# An antibody Fv against a zinc ribbon protein

The binder covered a sheet of strands and an adjoining cysteine-bearing loop on its target, a zinc ribbon domain-containing protein from Streptomycetaceae. That surface mixed exposed backbone with hydrophobic and charged side chains. Every structure and binding outcome here was computed, not measured.

Target: MPVRYRAACPDCRASFELTPGALRLAIGASRRTTFYSFTCPECGAAVRKPAGERIVELLSGGGVSTLRLHPTTS

Starting design: VH: QVQLQQPGAELVKPGASVKLSCKASGYTFTDDNMHWVKQRPGRGLEWIGRIFPARDAVKYNEKFKSKATLTVDKPSSTAYMQLSSLTSEDSAVYYCARLKEKLGSSDFYWGQGTTLTVSS VL: QAVVTQESALTTSPGETVTLTCRSSTGAITPRNLVNWVQEKPDHLFTGLIGGFFQRIPGVPARFSGSLIGDKAALTITGAQTEDEAIYFCALEIGNLMVFGGGTKLTVL

Backbone model:
Amino acid sequence: MPVRYRAACPDCRASFELTPGALRLAIGASRRTTFYSFTCPECGAAVRKPAGERIVELLSGGGVSTLRLHPTTS
Amino acid sequence: QVQLQQPGAELVKPGASVKLSCKASGYTFTDDNMHWVKQRPGRGLEWIGRIFPARDAVKYNEKFKSKATLTVDKPSSTAYMQLSSLTSEDSAVYYCARLKEKLGSSDFYWGQGTTLTVSS
Amino acid sequence: QAVVTQESALTTSPGETVTLTCRSSTGAITPRNLVNWVQEKPDHLFTGLIGGFFQRIPGVPARFSGSLIGDKAALTITGAQTEDEAIYFCALEIGNLMVFGGGTKLTVL
Repeated sequence: MPVRYRAACPDCRASFELTPGALRLAIGASRRTTFYSFTCPECGAAVRKPAGERIVELLSGGGVSTLRLHPTTS
Repeated sequence: QVQLQQPGAELVKPGASVKLSCKASGYTFTDDNMHWVKQRPGRGLEWIGRIFPARDAVKYNEKFKSKATLTVDKPSSTAYMQLSSLTSEDSAVYYCARLKEKLGSSDFYWGQGTTLTVSS
Repeated sequence: QAVVTQESALTTSPGETVTLTCRSSTGAITPRNLVNWVQEKPDHLFTGLIGGFFQRIPGVPARFSGSLIGDKAALTITGAQTEDEAIYFCALEIGNLMVFGGGTKLTVL
């Protein structure tokens, strides 16, 4: 069974399950610049939420695509 | 290759309505939001709103909510913006733009714009 | 109501590095604002340069890069070319709305 993540859209308030392929994880220089994102399948809103260490581990462990943000932001 | 085809010009009278078109090709029309942008000389760019064609879901800039109506025709891959109760303040160039906001495959492709002239 | 501010004009020379900035009235810009940079050339030719997550859009020359500098978003042109003379806009997502900056006219002499 593939890993699934339960998510909600803050704009349209729909709830749904996402596969790792529908999520993206961005790791910045600090916790304030580390977040995950997805497109709401109901309204098309770009949803971005902070990712603390526990969420980073959960998403990375599930195979979510990860981008390290360029050092020029530091 | 992505293409967004817009008519070059429209001339309309004050008080009328107009429906501006944007025909998309070269990508799956329902996958990405279509945005509409207004440009007047010396006034920069103003975001009007967006439509998510898969669900006909719209989001408007509050300034334009009573002026603009965004729709799509999925079979023809065409987005529309209707502008109502036209005044000279509505004379501008109007763009449709496809925004793909995915990590690793972002794109922001713009149509050539439609010049709308509202004149008596 | 959010206001996005850019330099109105900048002048550079071919081969020089120039940085354009974008500031939000609502606070510091973060990667979550999904900053986009677009170029306008005559006549009304708009081309996307940098997408959200500071990713260069395919086909855009490598001399263009996006970043954050302090509280602002930045577009850097490393080794400016004469054809880079254009107007550059940033667009931010703020409160699920898109807000454009006023645009920066870049002159390359």

Numbering runs sequentially along each chain, without an antibody numbering scheme. Binder residues are marked heavy or light, and all others belong to the target. Each round was compared with the baseline, the best design up to that point.

## The cysteine loop and Arg48

Round 1 made two swaps: heavy arginine 55 to threonine in CDR-H2, and light leucine 34 to phenylalanine in CDR-L1. The arginine had formed a salt bridge with target Glu42, and the leucine had rested against target Arg48. The predicted outcome for binding was an improvement, and both swaps were kept.

Heavy Thr55 still touched Glu42 and hydrogen-bonded to its backbone, while light Phe34 lay against Arg48. An aromatic face suits arginine's flat, charged end, but either swap could have supplied the gain.

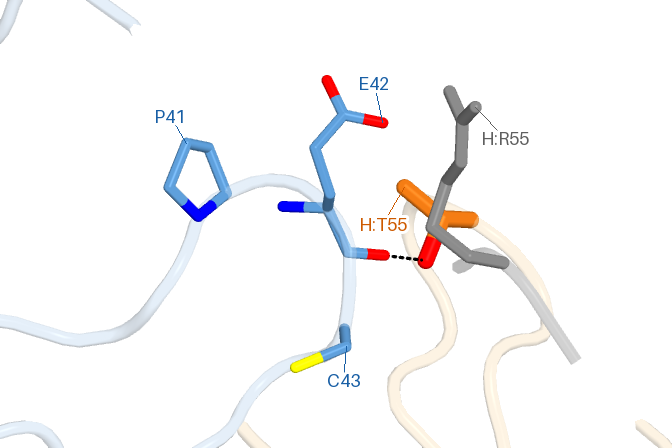
Heavy arginine 55 to threonine beside Pro41, Glu42 and Cys43, with the old side chain gray, the new one orange and target residues blue. Throughout, dashed lines are the polar contacts of just the one model drawn; the text follows the consensus of the predictions, so the two can differ.

Round 2 tested heavy asparagine 33 to threonine, in CDR-H1, with light phenylalanine 34 to glutamate. The asparagine had hydrogen-bonded to the Gly44 backbone, and the ring had covered Arg48. The computed verdict was a large loss. No reliable pose emerged, so there were no new contacts to explain it.

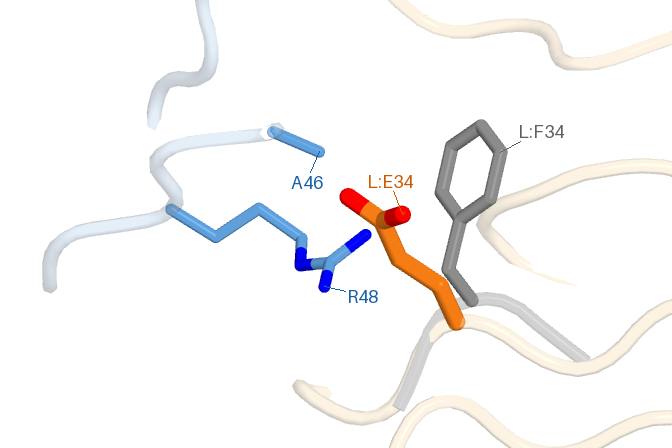
Light phenylalanine 34 to glutamate near Ala46 and Arg48, with the variant laid onto the earlier pose.

## CDR-H3 and the strand backbone

Round 3 combined heavy glutamate 101 to asparagine, heavy leucine 103 to tyrosine and, in CDR-L3, light asparagine 96 to glutamine. The glutamate had only grazed Ala46 and Arg48, and the leucine had touched Arg24 and Ser65 through Leu67. Light Asn96 had hydrogen-bonded to Asp11 and touched Ala45. The complex was predicted to be tighter, and this design became the baseline.

Heavy Asn101 made a backbone hydrogen bond to Thr39, and heavy Tyr103 made one to Ser37 while lying against Leu23, Arg24 and Ser65. The unchanged heavy Gly104 gained backbone bonds to Thr39 and Arg48, and light Gln96 touched Asp11. Closer pairing of CDR-H3 with the strands may have driven the gain.

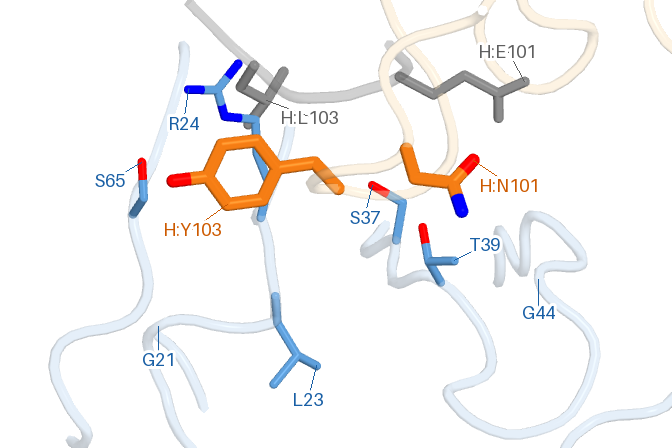
Heavy leucine 103 to tyrosine and glutamate 101 to asparagine near Leu23, Arg24, Ser37, Thr39 and Ser65, with the old binder laid onto the new pose.

Round 4 changed heavy serine 105 to glycine. The serine had made no consistent target contact. The predicted outcome was an improvement, and the swap was carried forward. The glycine merely brushed Thr39, so contacts did not explain the result. Its flexibility may have helped the loop settle.

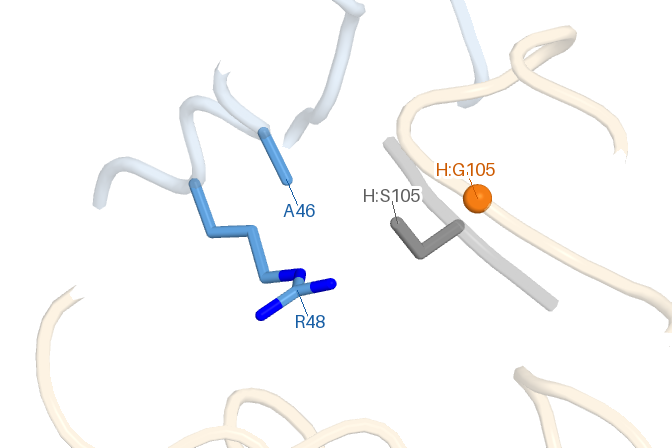
Heavy serine 105 to glycine, shown with Ala46 and Arg48.

## Cys43, Leu67 and Arg48

Round 5 tested heavy alanine 57 to glutamine, light glutamine 55 to glycine in CDR-L2, and light glutamate 93 to valine in CDR-L3. The old residues had, respectively, touched Cys43, touched Leu67 and formed a salt bridge with Arg48. The modelled verdict was a large loss.

Heavy Gln57 still met Cys43, but neither light replacement held a contact. Losing the charge pair was a plausible cause, though it could not be separated from the other changes.

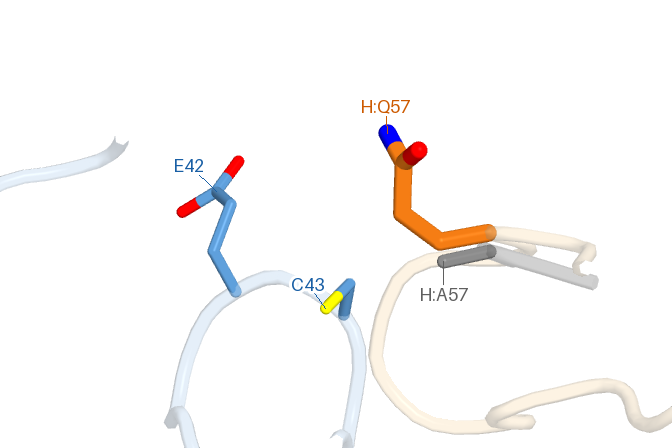
Heavy alanine 57 to glutamine beside Glu42 and Cys43.

## The patch around Leu23 and Arg24

Round 6 returned heavy tyrosine 103 to leucine. The tyrosine had contacted Leu23, Arg24 and Ser65, with a backbone bond to Ser37. The complex was predicted to be looser than with the baseline. Leucine kept that bond and touched Ala22, Leu23 and Arg24, but missed Ser65. This single swap supported tyrosine, whose broad, polar-tipped ring probably fitted the patch better.

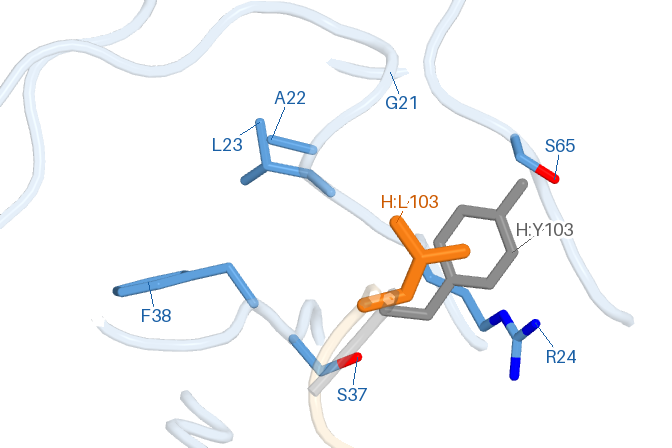
Heavy tyrosine 103 to leucine among Ala22, Leu23, Arg24, Ser37 and Ser65.

## CDR-L1 over Phe35 and Arg48

Round 7 changed heavy threonine 55 to isoleucine, light arginine 32 to isoleucine and light glutamate 93 to serine. The threonine had bonded to the Glu42 backbone, and the glutamate had paired with Arg48. Light Arg32 had stretched across Phe35, Arg48 and Pro50, with a backbone bond to Arg48. The predicted outcome was a steep decline.

Heavy Ile55 touched Glu42 and Cys43 without a hydrogen bond, light Ile32 missed Pro50, and light Ser93 offered Arg48 only a neutral hydrogen bond. These losses may have added up.

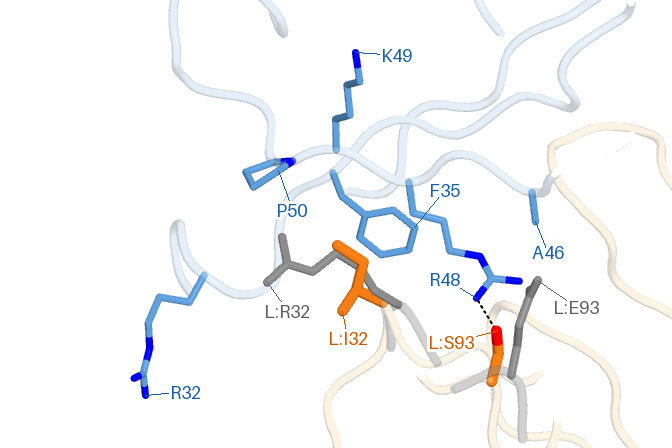
Light arginine 32 to isoleucine and glutamate 93 to serine near Phe35, Arg48 and Pro50.

Round 8 tested light proline 31 to alanine, light arginine 32 to leucine and light phenylalanine 34 to tyrosine. All three had touched Phe35, with the proline also reaching Leu69, the arginine Arg48 and Pro50, and the phenylalanine Arg48. The computed verdict was a loss.

Light Leu32 preserved its contacts, whereas light Ala31 lost Leu69 and light Tyr34 lost Phe35. Thinner hydrophobic coverage was a likely reason.

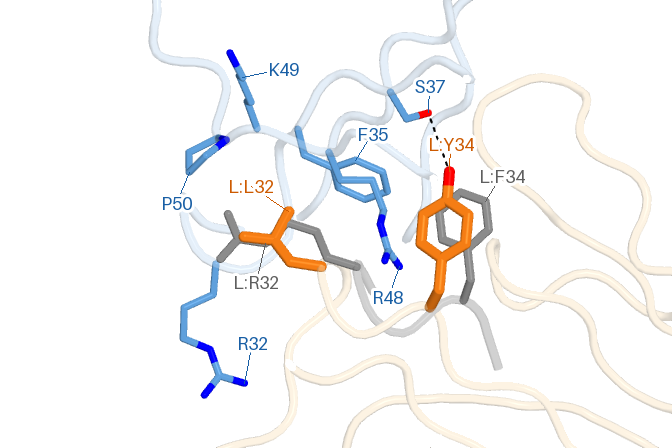
Light arginine 32 to leucine and phenylalanine 34 to tyrosine near Phe35, Ser37, Arg48 and Pro50.

Round 9 swapped only light arginine 32 to methionine, at the position spanning Phe35, Arg48 and Pro50. The complex was predicted to be about as tight as with the baseline, which stayed in place. Methionine retained all three contacts and the backbone bond, suggesting that a long side chain mattered more here than positive charge.

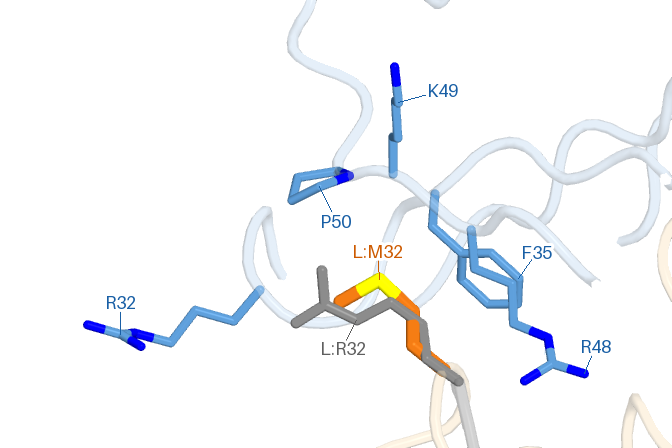
Light arginine 32 to methionine beside Phe35, Arg48 and Pro50.

## Thr39 and the Arg48 face

Round 10 changed heavy asparagine 101 to lysine and light phenylalanine 34 to glycine. The asparagine had made a backbone bond to Thr39, and the ring had contacted Phe35 and Arg48. The expected outcome for binding was a sharp decline.

Heavy Lys101 touched Thr39 without the bond, and light Gly34 scarcely reached Arg48. Disturbed strand pairing, the gap left by the ring, or both could have been responsible.

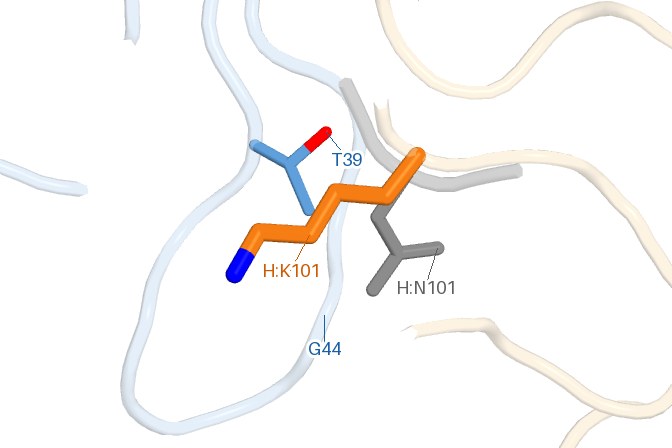
Heavy asparagine 101 to lysine near Thr39 and Gly44.

Round 11 tested light arginine 32 to asparagine with light phenylalanine 34 to tyrosine. Both old residues had lain against Phe35 and Arg48, and the arginine also against Pro50. The predicted verdict was a large loss.

Light Asn32 kept only Phe35 and its backbone bond, while light Tyr34 touched Ala46 and Arg48. Heavy Tyr103 lost Leu23 and its Ser37 bond, suggesting that the disturbance spread to CDR-H3.

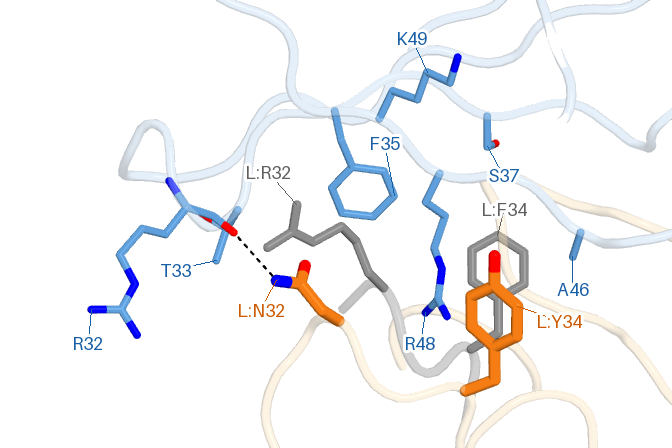
Light arginine 32 to asparagine and phenylalanine 34 to tyrosine near Phe35, Ala46 and Arg48.

Round 12 combined light arginine 32 to glutamate with light asparagine 33 to aspartate. The arginine had covered Phe35, Arg48 and Pro50, while the asparagine had only skimmed Arg48. The complex was predicted to be far looser than with the baseline.

Light Glu32 kept just Phe35 and the backbone bond, and light Asp33 remained marginal. Neither formed a salt bridge with Arg48, so the acids probably cost packing with little in return.

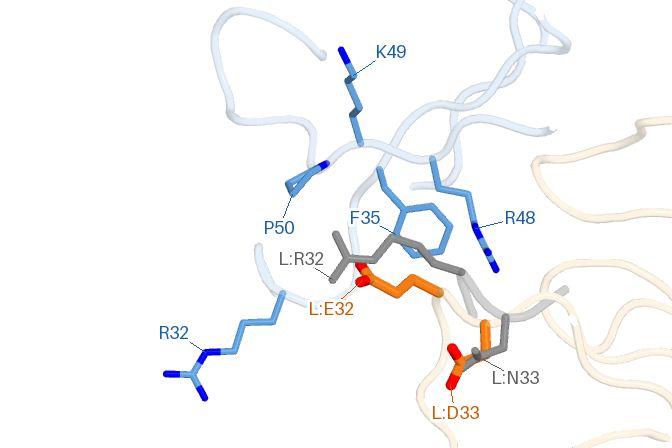
Light arginine 32 to glutamate and asparagine 33 to aspartate near Phe35, Arg48, Lys49 and Pro50.

## CDR-H2 at Pro41 and Glu42

Round 13 changed heavy threonine 55 to histidine. The threonine had touched Glu42 and bonded to its backbone. The predicted outcome was essentially no change, and threonine stayed. Histidine still touched Glu42 but bonded to the Pro41 backbone, apparently an equivalent way to hold the loop.

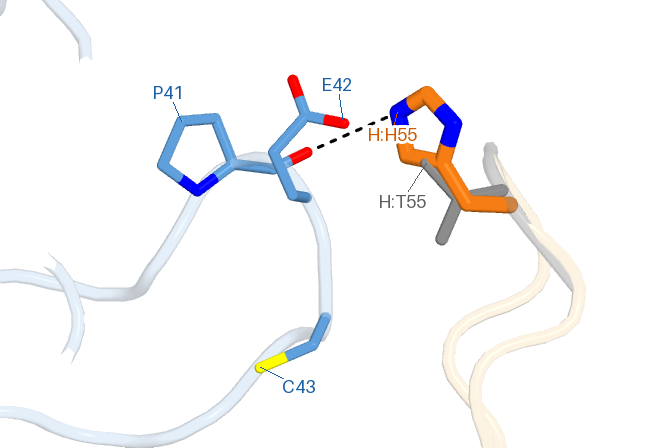
Heavy threonine 55 to histidine beside Pro41, Glu42 and Cys43.

## The tip of CDR-H3

Round 14 tested heavy tyrosine 103 to serine with light arginine 32 to glycine. The tyrosine had covered Leu23, Arg24 and Ser65, and the arginine Phe35, Arg48 and Pro50. The modelled verdict was a loss.

Heavy Ser103 added a hydrogen bond to the Leu23 backbone but missed Ser65, and light Gly32 retained only its backbone bond. The bonds apparently could not compensate for the missing bulk.

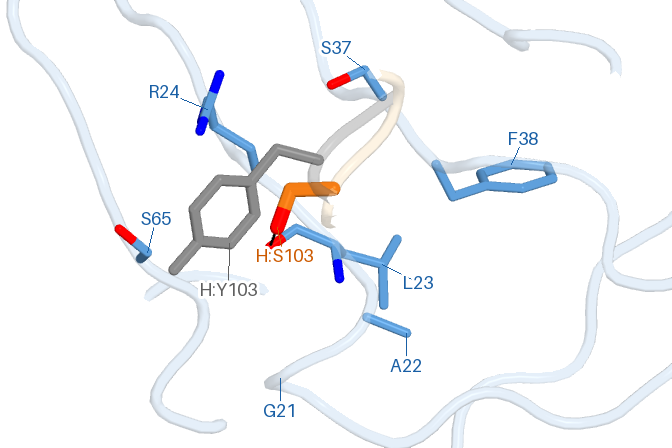
Heavy tyrosine 103 to serine among Leu23, Arg24, Ser37 and Ser65.

Round 15 combined heavy tyrosine 103 to tryptophan, heavy glycine 104 to serine and light phenylalanine 54 to leucine. The tyrosine had sat against Leu23, Arg24 and Ser65, the glycine had bonded to Thr39 and Arg48, and the phenylalanine had grazed Leu69. The complex was predicted to be looser than with the baseline.

Both heavy replacements kept their contacts and added others, including tryptophan's bonds to the Gly21 and Leu23 backbones. However, light Leu54 made no lasting contact, light Phe34 lost Phe35, and Arg48 lost its bonds to light Arg32 and light Glu93. A bulkier CDR-H3 may have displaced the light chain's grip.

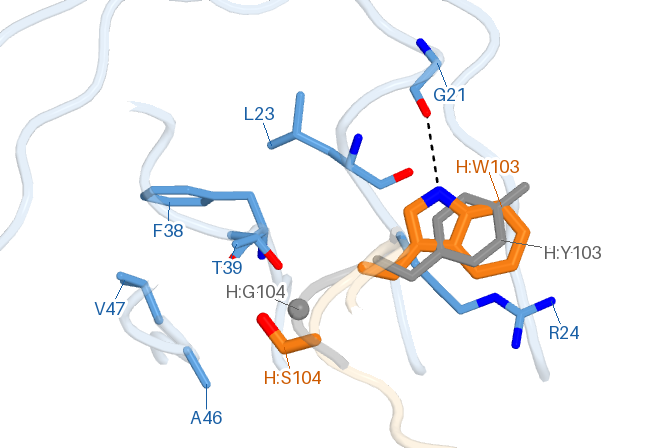
Heavy tyrosine 103 to tryptophan and glycine 104 to serine near Gly21, Leu23, Arg24, Thr39 and Ala46.

## The whole interface

The best design was the baseline set in round 4, with far better predicted binding than the start. It carried heavy Thr55, Asn101, Tyr103 and Gly105, along with light Phe34 and Gln96, and its interface was modelled with confidence.

Final design: VH: QVQLQQPGAELVKPGASVKLSCKASGYTFTDDNMHWVKQRPGRGLEWIGRIFPATDAVKYNEKFKSKATLTVDKPSSTAYMQLSSLTSEDSAVYYCARLKNKYGGSDFYWGQGTTLTVSS VL: QAVVTQESALTTSPGETVTLTCRSSTGAITPRNFVNWVQEKPDHLFTGLIGGFFQRIPGVPARFSGSLIGDKAALTITGAQTEDEAIYFCALEIGQLMVFGGGTKLTVL

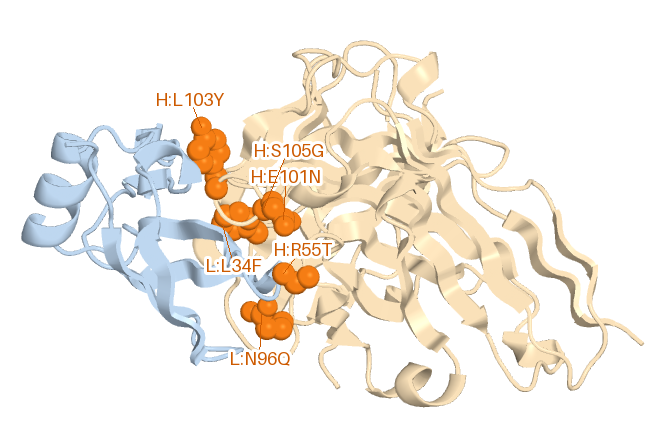
The final complex, with the target pale blue, the binder pale orange and side chains that differ from the start as orange spheres.

The predictions favored a CDR-H3 that made backbone bonds to Ser37, Thr39 and Arg48 through heavy Asn101, Tyr103 and Gly104. Single swaps supported tyrosine over leucine at heavy 103 and glycine over serine at heavy 105. Heavy Asn33, Arg50 and Phe52 held the cysteine loop, alongside a hydrogen-bonding threonine or histidine at heavy 55.

Around target Phe35 and Arg48, the predictions favored light Pro31, a long arginine or methionine at light 32, light Phe34, and light Glu93 as the charge partner. Designs that shortened or acidified light 32, replaced light Phe34, broke the salt bridge or enlarged the CDR-H3 tip all had weaker predicted binding. Those swaps came in combinations, so the case for avoiding any one of them was less certain.